# A nanobody against a CBS domain-containing protein

The starting design was a 120-residue nanobody, modelled against a CBS domain-containing protein from Eubacteriales.

Target sequence: MQLYGKTAEDIMVAIGDYAAITEDATIFEAIKVLRQTFHRDKKAWYGHRSAVVLDSKGNLTGILTLRGLLKAAGFRELDEDAGIKSESWGWYYTSGLREEMNIKVRDVMRPIALATVKSETPVSDVALALLKHQVNSLPVLRRGELVGIVRTIDIFLVMGDFFR

Starting nanobody: QVQLQESGGGLVQAGGSLRLSCAASGSTSSIAIMGWYRQAPGKQRELVAAILLESFKEYANSVKGRFTISRDNAANTVYLQMNSLKPEDTAVYYCNVITAGFGGNSKEYWGQGTQVTVSS

Predicted complex (target, then binder):
């Protein structure tokens, strides 16, 4: 199989390709950051729809997703309108957040997993680590330095290309 | 290791503008935070502006609306556009770079500083 030569570094999303934000930022600021990421991707919400959360010393402390923002917004019941469907509902409701809301990124982010993988870790071992730790993403380290994040979807996409 | 080269300082009249540049070289793939600090004589070094990757920007209250930070990741260069300069902005401006870390192992690097002097 062509997968036996691929590593975490080959399939990860590099840290520089993420949007970033601080723990102390407001939810309003976070929405603005994530909206810029969506526009850059130009496809639905599945591209780089996450931001990495850094502390003031540059350390990765969490991941902020649209799902986390929806939960913070208290997702209200939908008034029925036949024109409003699917993933666009999430963004519609989060656009109703106000700058005065004092909810911080640290309150809604997913804390970073304690487990990591090395950049040279084979894809099969990355898959096992994701399963073992029951997470959908893991930090990737090269010589102890954070270089990216590998996700369950990244492994699935590589396997999909293999079966074409 | 990251090496920083600053440029763009100088003497300018109050109300004028300057643009500072700082180019990073070396091990740049892990750079997460780039920014500018300044230190006036007899004062402590203070944050002016920082940018996280290419997205989230922070500014000191004293410069909001007048200064703009931006970053070119392809060139590993951070810029500070300084408009409506005041004599109080006179200081040595230092480029600051912080690498992305996990578990406390990020690294911080400083430029040599560039003088900005705003005459009244």
């Amino acid at each position: 199989m062509q997968l036996y030569g691929k590593t975490a570094e080959d399939i990860m999303v590099a840290i520089g390709d993420y949007a970033a934000i601080t723990e102390d930022a407001t939810i309003f600021e976070a929405i603005k950051v994530l909206r810029q990421t969506f526009h850059r991707d130009k496809k639905a919400w599945y591209g780089h729809r996450s931001a990495v959360v850094l502390d003031s010393k540059g350390n990765l402390t969490g991941i902020l997703t649209l799902r986390g923002l929806l939960k913070a917004a208290g997702f209200r019941e939908l008034d029925e309108d036949a024109g409003i469907k699917s993933e666009s509902w999430g963004w519609y409701y989060t656009s109703g957040l106000r700058e005065e809301m004092n909810i911080k990124v640290r309150d809604v982010m997913r804390p970073i997993a304690l487990a990591t993988v090395k950049s040279e870790t084979p894809v099969s071992d990355v898959a096992l680590a994701l399963l073992k730790h029951q997470v959908n993403s893991l930090p990737v380290l090269r010589r102890g330095e954070l270089v990216g994040i590998v996700r369950t979807i990244d492994i699935f996409l590589v396997m999909g290309d293999f079966f074409r | 290791q990251v090496q920083l080269q600053e440029s763009g300082g100088g003497l300018v009249q109050a109300g004028g503008s300057l643009r500072l540049s700082c180019a990073a070289s070396g091990s740049t793939s892990s750079i997460a935070i780039m920014g500018w600090y300044r230190q006036a004589p007899g004062k402590q070094r203070e944050l002016v502006a920082a940018i996280l990757l290419e997205s989230f920007k922070e500014y000191a209250n004293s410069v909001k609306g007048r200064f703009t930070i931006s970053r070119d990741n392809a060139a590993n260069t951070v810029y500070l556009q300084m408009n409506s300069l005041k004599p109080e902005d006179t200081a040595v401006y230092y480029c600051n770079v912080i690498t992305a870390g996990f578990g406390g192992n990020s690294k911080e690097y400083w430029g040599q500083g560039t003088q900005v002097t705003v005459s009244s």

Residues are numbered sequentially along each chain, without an antibody numbering scheme. All structures and changes in binding described here were computed, and none was measured.

The nanobody sat mainly on two loops. CDR2 lay across the target's Ala20–Thr22 strand and the helix carrying Glu29 and Val33. CDR3 hydrogen-bonded to the target's Lys57–Leu60 loop and set its Phe102 into a largely nonpolar patch. Each step was compared with the current lead, initially this design.

## CDR1 and the edge of CDR2

The first step combined Ile33→Gln in CDR1 with Glu58→Leu in CDR2. Ile33 had grazed target Leu54–Ser56 and Gly58, and Glu58 had grazed target Thr22. What happened to predicted binding was that it dropped steeply. No reliable pose emerged, and such faint original contacts did not explain why.

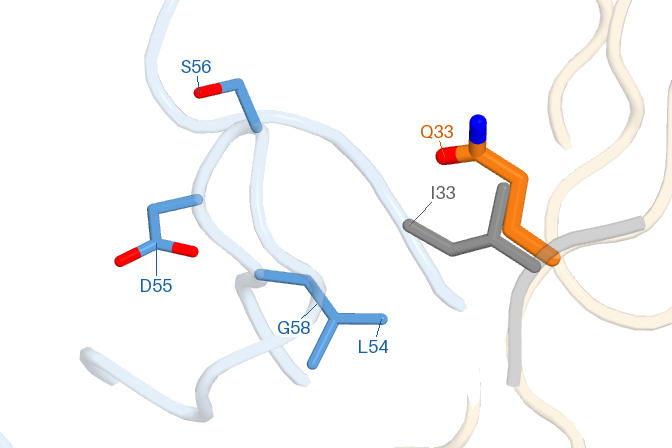
Ile33→Gln near target Leu54, Asp55, Ser56 and Gly58, with the old side chain gray, the new one orange and target residues blue. Each close-up shows one of several predicted models, with close polar atoms joined by dashes; only those that persist from model to model count as bonds in the text.

Ile33→Met came next, with Ser55→Gly. The serine had rested on target Ala19 and hydrogen-bonded to the backbone of Ala20. Predicted binding after these replacements was reduced. Met33 settled against target Gly58, but Gly55 only brushed the surface, and the binder's Phe56 left target Thr22. Losing the serine's bond may have loosened CDR2, though neither replacement was tested alone.

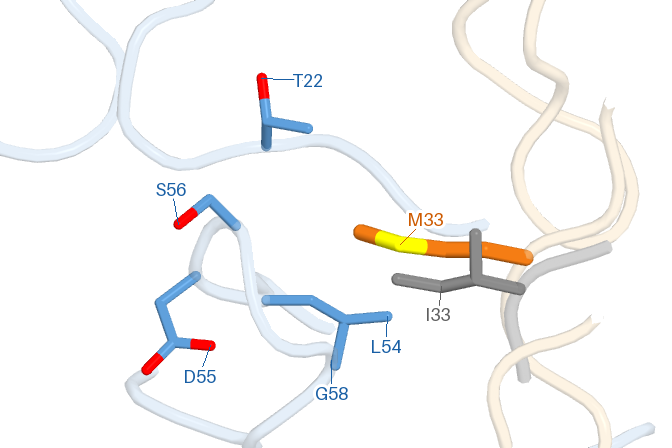
Ile33→Met with target Thr22, Leu54, Asp55, Ser56 and Gly58.

Leu53→Glu altered a CDR2 residue that had leaned on target Ala20. For this variant, the predicted affinity declined sharply, and it could not be placed with confidence. A carboxylate is costly to strip of water, and this mostly nonpolar spot probably offered no compensation.

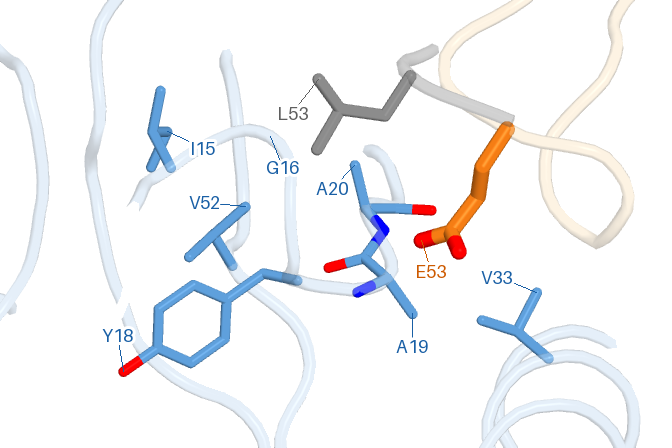
Leu53→Glu, overlaid on the earlier pose, near target Ile15, Tyr18, Ala19, Ala20 and Val33.

## The CDR3 loop and the helix face

Gly104→Ala and Ser106→Gly were made together in CDR3. The backbone of Gly104 had hydrogen-bonded to target Asn59, and Ser106 to the backbone of target Lys57. The calculation put affinity far lower and gave no dependable pose. Glycine permits backbone angles that other residues resist, so removing one and adding another may have reshaped the loop.

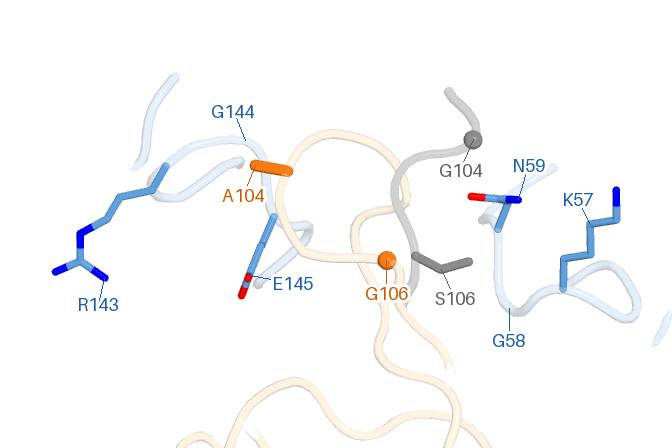
Gly104→Ala and Ser106→Gly, overlaid on the earlier pose, near target Lys57–Asn59 and Arg143–Glu145.

Phe56→Tyr added a hydroxyl to the CDR2 ring that had covered target Ile21, Thr22, Ala25, Glu29 and Val33. With it in place, predicted binding rose, and the variant became the current lead. Tyrosine kept the same neighbours, while the binder's Glu54 gained a salt bridge to target Arg40. The hydroxyl may have suited the polar rim of this patch, although no hydrogen bond from it appeared.

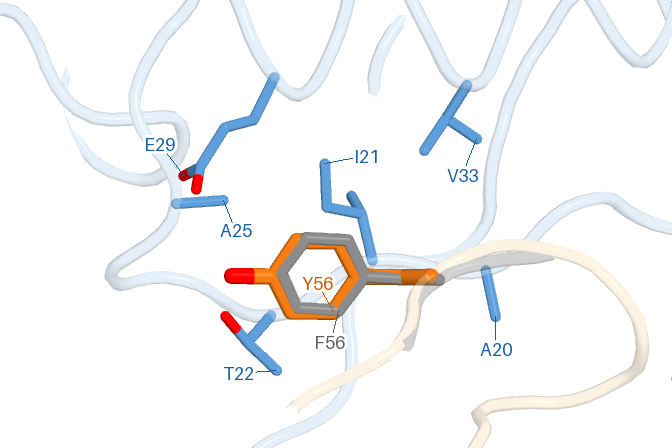
Phe56→Tyr with target Ala20–Thr22, Ala25, Glu29 and Val33.

Phe102→Tyr did the same to the CDR3 ring, which had nestled among target Ile112, Leu114, Thr116 and Pro139. Binding was predicted to stay put, so the lead was kept. Tyr102 retained that packing and hydrogen-bonded to the backbone of target Ala113 and Leu114, while the binder's Ala100 lost touch with target Ile15. The new bonds perhaps only repaid those given up with water.

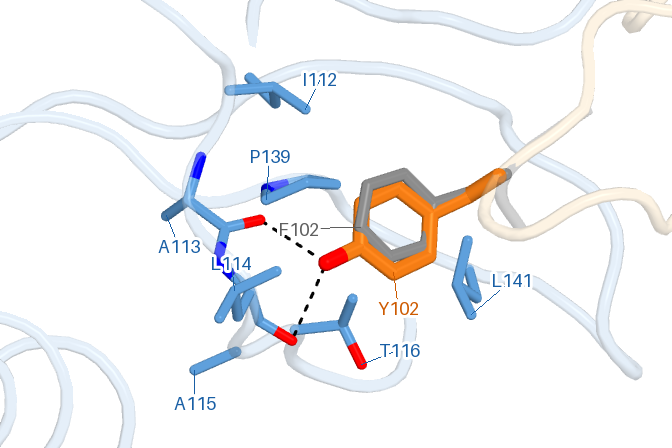
Phe102→Tyr with target Ile112–Thr116, Pro139 and Leu141.

## The strand and the neighbouring loop

Leu52→Lys introduced a charge where the binder's leucine had spanned target Ala20, Ile21, Thr22 and Leu54. Modelled binding after this replacement was weaker. Lysine held on to Thr22 alone, suggesting that a flexible, charged chain covered the strand poorly.

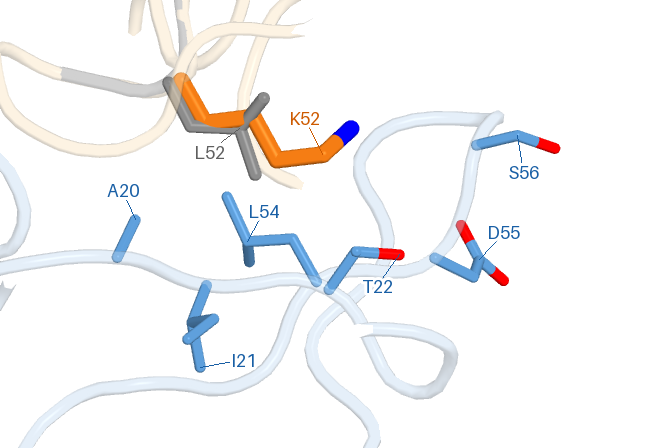
Leu52→Lys with target Ala20–Thr22 and Leu54–Ser56.

Ser106→Lys lengthened the residue that had bonded to the backbone of target Lys57. For this variant, the computed affinity held steady, and it was not carried forward. The bond survived, but the pose shifted. The binder's Leu52 traded target Ala20, Ile21 and Leu54 for Ser56, while its Ile33 reached target Lys57 and its Leu53 reached target Ile21. Gains and losses apparently balanced.

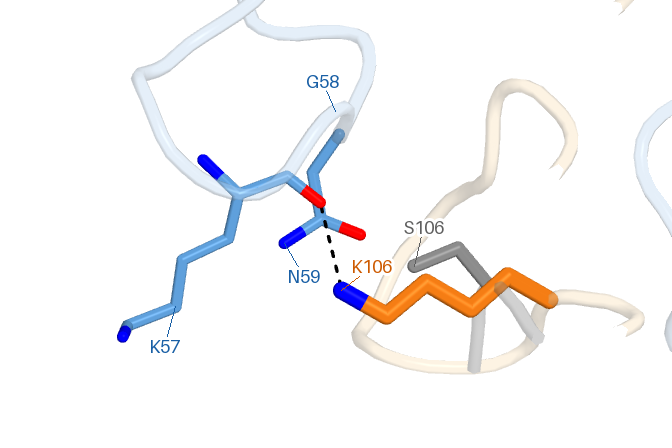
Ser106→Lys beside target Lys57, Gly58 and Asn59.

Glu54→Gln and Tyr56→Gln replaced the binder's partner for target Arg40 and its ring between strand and helix. The predicted affinity went down. Gln54 scarcely reached Arg40, and Gln56 hydrogen-bonded to target Thr22 and kept Ile21 but left the helix. Neighbouring CDR2 residues also lost packing. The new polar bonds seemingly could not offset these combined losses.

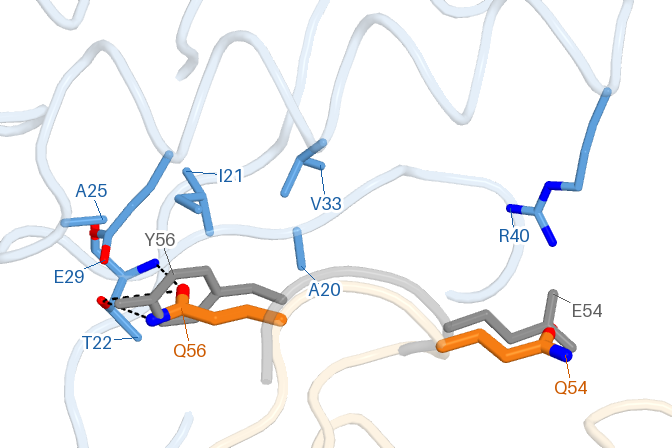
Glu54→Gln and Tyr56→Gln with target Ala20–Thr22, Ala25, Glu29, Val33 and Arg40.

## The tip and base of CDR3

Phe102→Met and Gly104→His changed both the ring in the target's Leu114–Pro139 patch and the glycine bonded to target Asn59. With both in place, predicted binding fell steeply, leaving no credible pose. Either the missing ring or the new bulk could have been responsible, and this second loss of Gly104 was again not isolated.

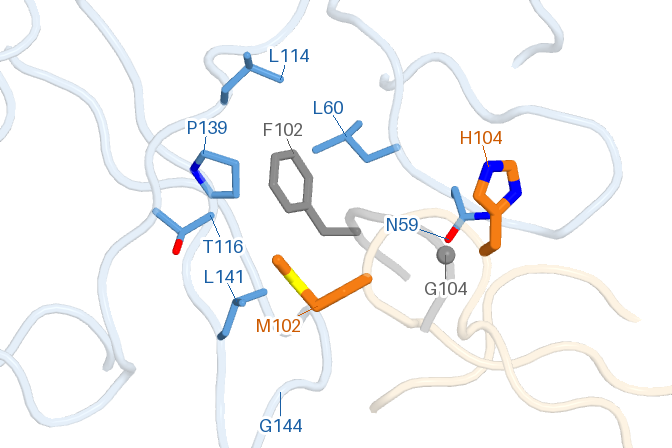
Phe102→Met and Gly104→His, overlaid on the earlier pose, near target Asn59, Leu60, Leu114, Thr116 and Pro139.

Ile98→Tyr enlarged a residue at the base of CDR3 that had only skimmed target Ser56–Gly58. Binding was predicted to go down greatly, and the placement became uncertain. The ring may have crowded the target's loop or disturbed the footing of CDR3.

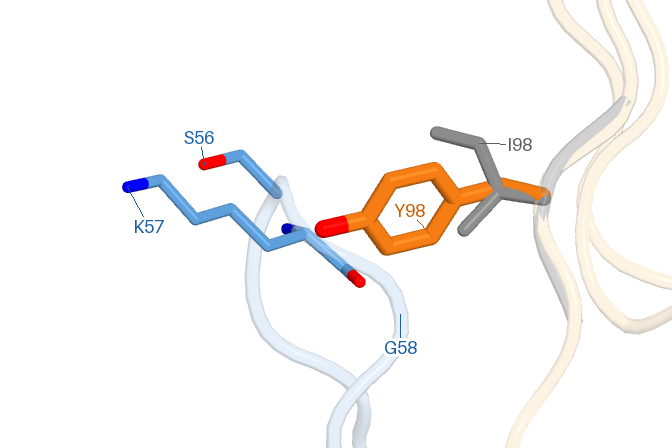
Ile98→Tyr, overlaid on the earlier pose, near target Ser56, Lys57 and Gly58.

## The CDR2 surface

Leu52→Tyr and Ser55→Tyr were introduced together. The leucine had lain on the target's Ala20–Thr22 strand and Leu54, and the serine had engaged target Ala19 and the Ala20 backbone. Predicted binding after the pair was improved, making this the current lead. Tyr52 lay on Ala20 and Thr22, while Tyr55 reached target Val33, Gln36 and Thr37. Wider coverage of the helix plausibly outweighed the lost hydrogen bond, but the credit belonged to the pair.

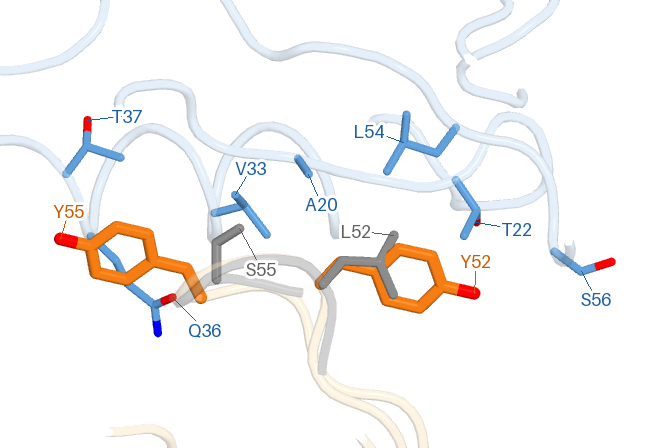
Leu52→Tyr and Ser55→Tyr with target Ala20, Thr22, Val33, Gln36 and Thr37.

Tyr56→Leu substituted a branched chain for the ring spanning target Ile21, Thr22, Ala25, Glu29 and Val33. For this variant, the expected affinity declined sharply. Leucine reached only Ile21 and Val33, while the binder's Tyr52 and Phe102 lost target Ala20 and Leu60, respectively. Nonpolar character alone seemed insufficient without the breadth of a ring.

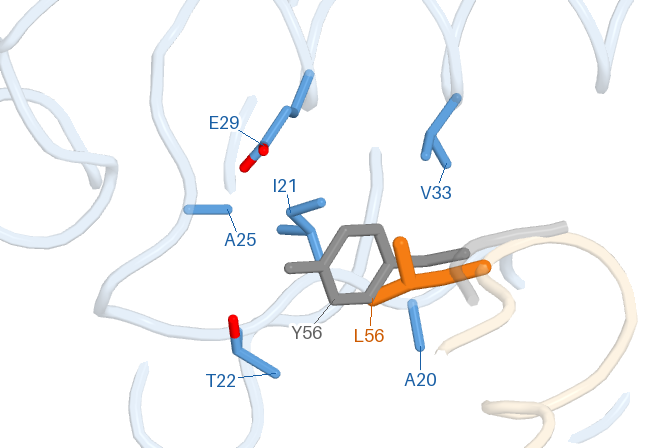
Tyr56→Leu with target Ala20–Thr22, Ala25, Glu29 and Val33.

Tyr52→Met replaced the ring lying on target Ala20 and Thr22. The calculation marked affinity down, and tyrosine stayed. Methionine touched both residues and Ile21 as well, so the contacts did not explain the decline. A rigid ring may have paid less for being held still.

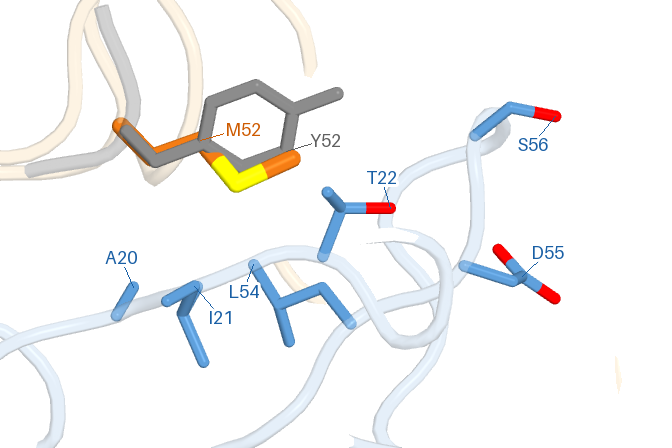
Tyr52→Met with target Ala20–Thr22 and Leu54–Ser56.

Glu54→Phe changed a binder residue that by then had no stable target contact, despite its earlier salt bridge. With phenylalanine in place, predicted binding rose, giving a new lead. The ring packed against target Asp17, Tyr18, Ala19 and Arg40. The binder's Ile33 gained target Leu54, its Tyr52 gained Ile21, and its Leu53 moved from Tyr18 to Gly16. The ring probably helped by covering surface that the glutamate had left open.

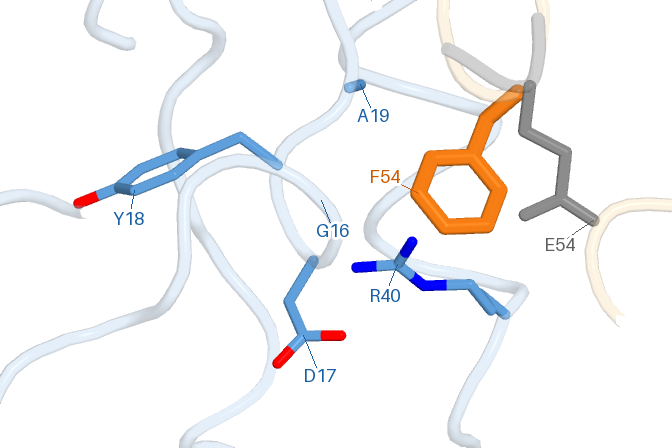
Glu54→Phe with target Gly16–Ala19 and Arg40.

## CDR3 against the target loop

Ser106→Ala removed the hydroxyl from a residue that now rested on target Gly58 and hydrogen-bonded to Lys57 and Asn59. Predicted binding stayed about the same, and serine was retained. Alanine packed on Gly58 and Asn59 and kept the backbone bond to Asn59, while the binder's Tyr55 lost target Val33. As with lysine, the result suggested that the serine hydroxyl was dispensable.

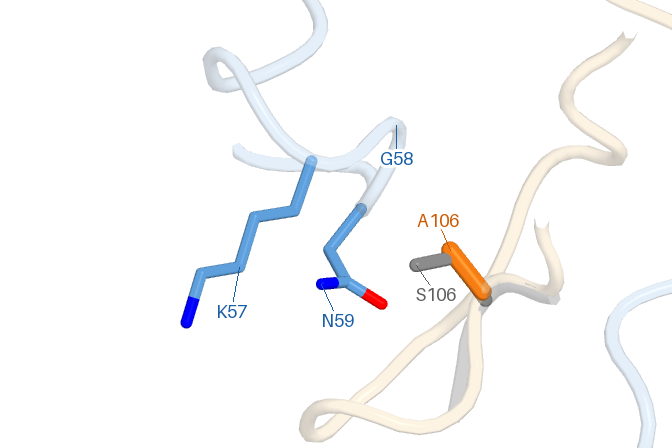
Ser106→Ala beside target Lys57, Gly58 and Asn59.

## The interface as a whole

The best design carried Leu52→Tyr, Glu54→Phe, Ser55→Tyr and Phe56→Tyr. It was predicted to bind far better than the start, with a confidently modelled interface.

Final nanobody: QVQLQESGGGLVQAGGSLRLSCAASGSTSSIAIMGWYRQAPGKQRELVAAIYLFYYKEYANSVKGRFTISRDNAANTVYLQMNSLKPEDTAVYYCNVITAGFGGNSKEYWGQGTQVTVSS

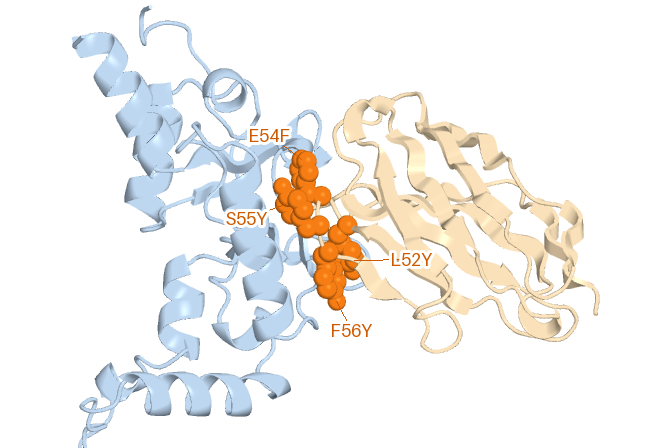
The final complex, with the target pale blue, the binder pale orange and side chains that differ from the start as orange spheres.

The predictions favored an aromatic CDR2 spread over the target's strand and helices. Binder position 56 needed a ring, preferably tyrosine, and position 54 preferred phenylalanine to glutamate. Tyrosines at 52 and 55 were favored as a pair, with nonpolar Leu53 kept beside them.

In CDR3, the favored arrangement kept phenylalanine or tyrosine at 102 and the backbone bonds from Gly101 and Gly104 to the target's Gly58–Leu60 stretch. Position 106 tolerated serine, alanine or lysine. The changes to avoid were lysine or methionine at 52, glutamate at 53, loss of the ring at 56 and a bulky ring at 98. Replacing Ile33 or Gly104 also looked risky, though both were changed only alongside other residues.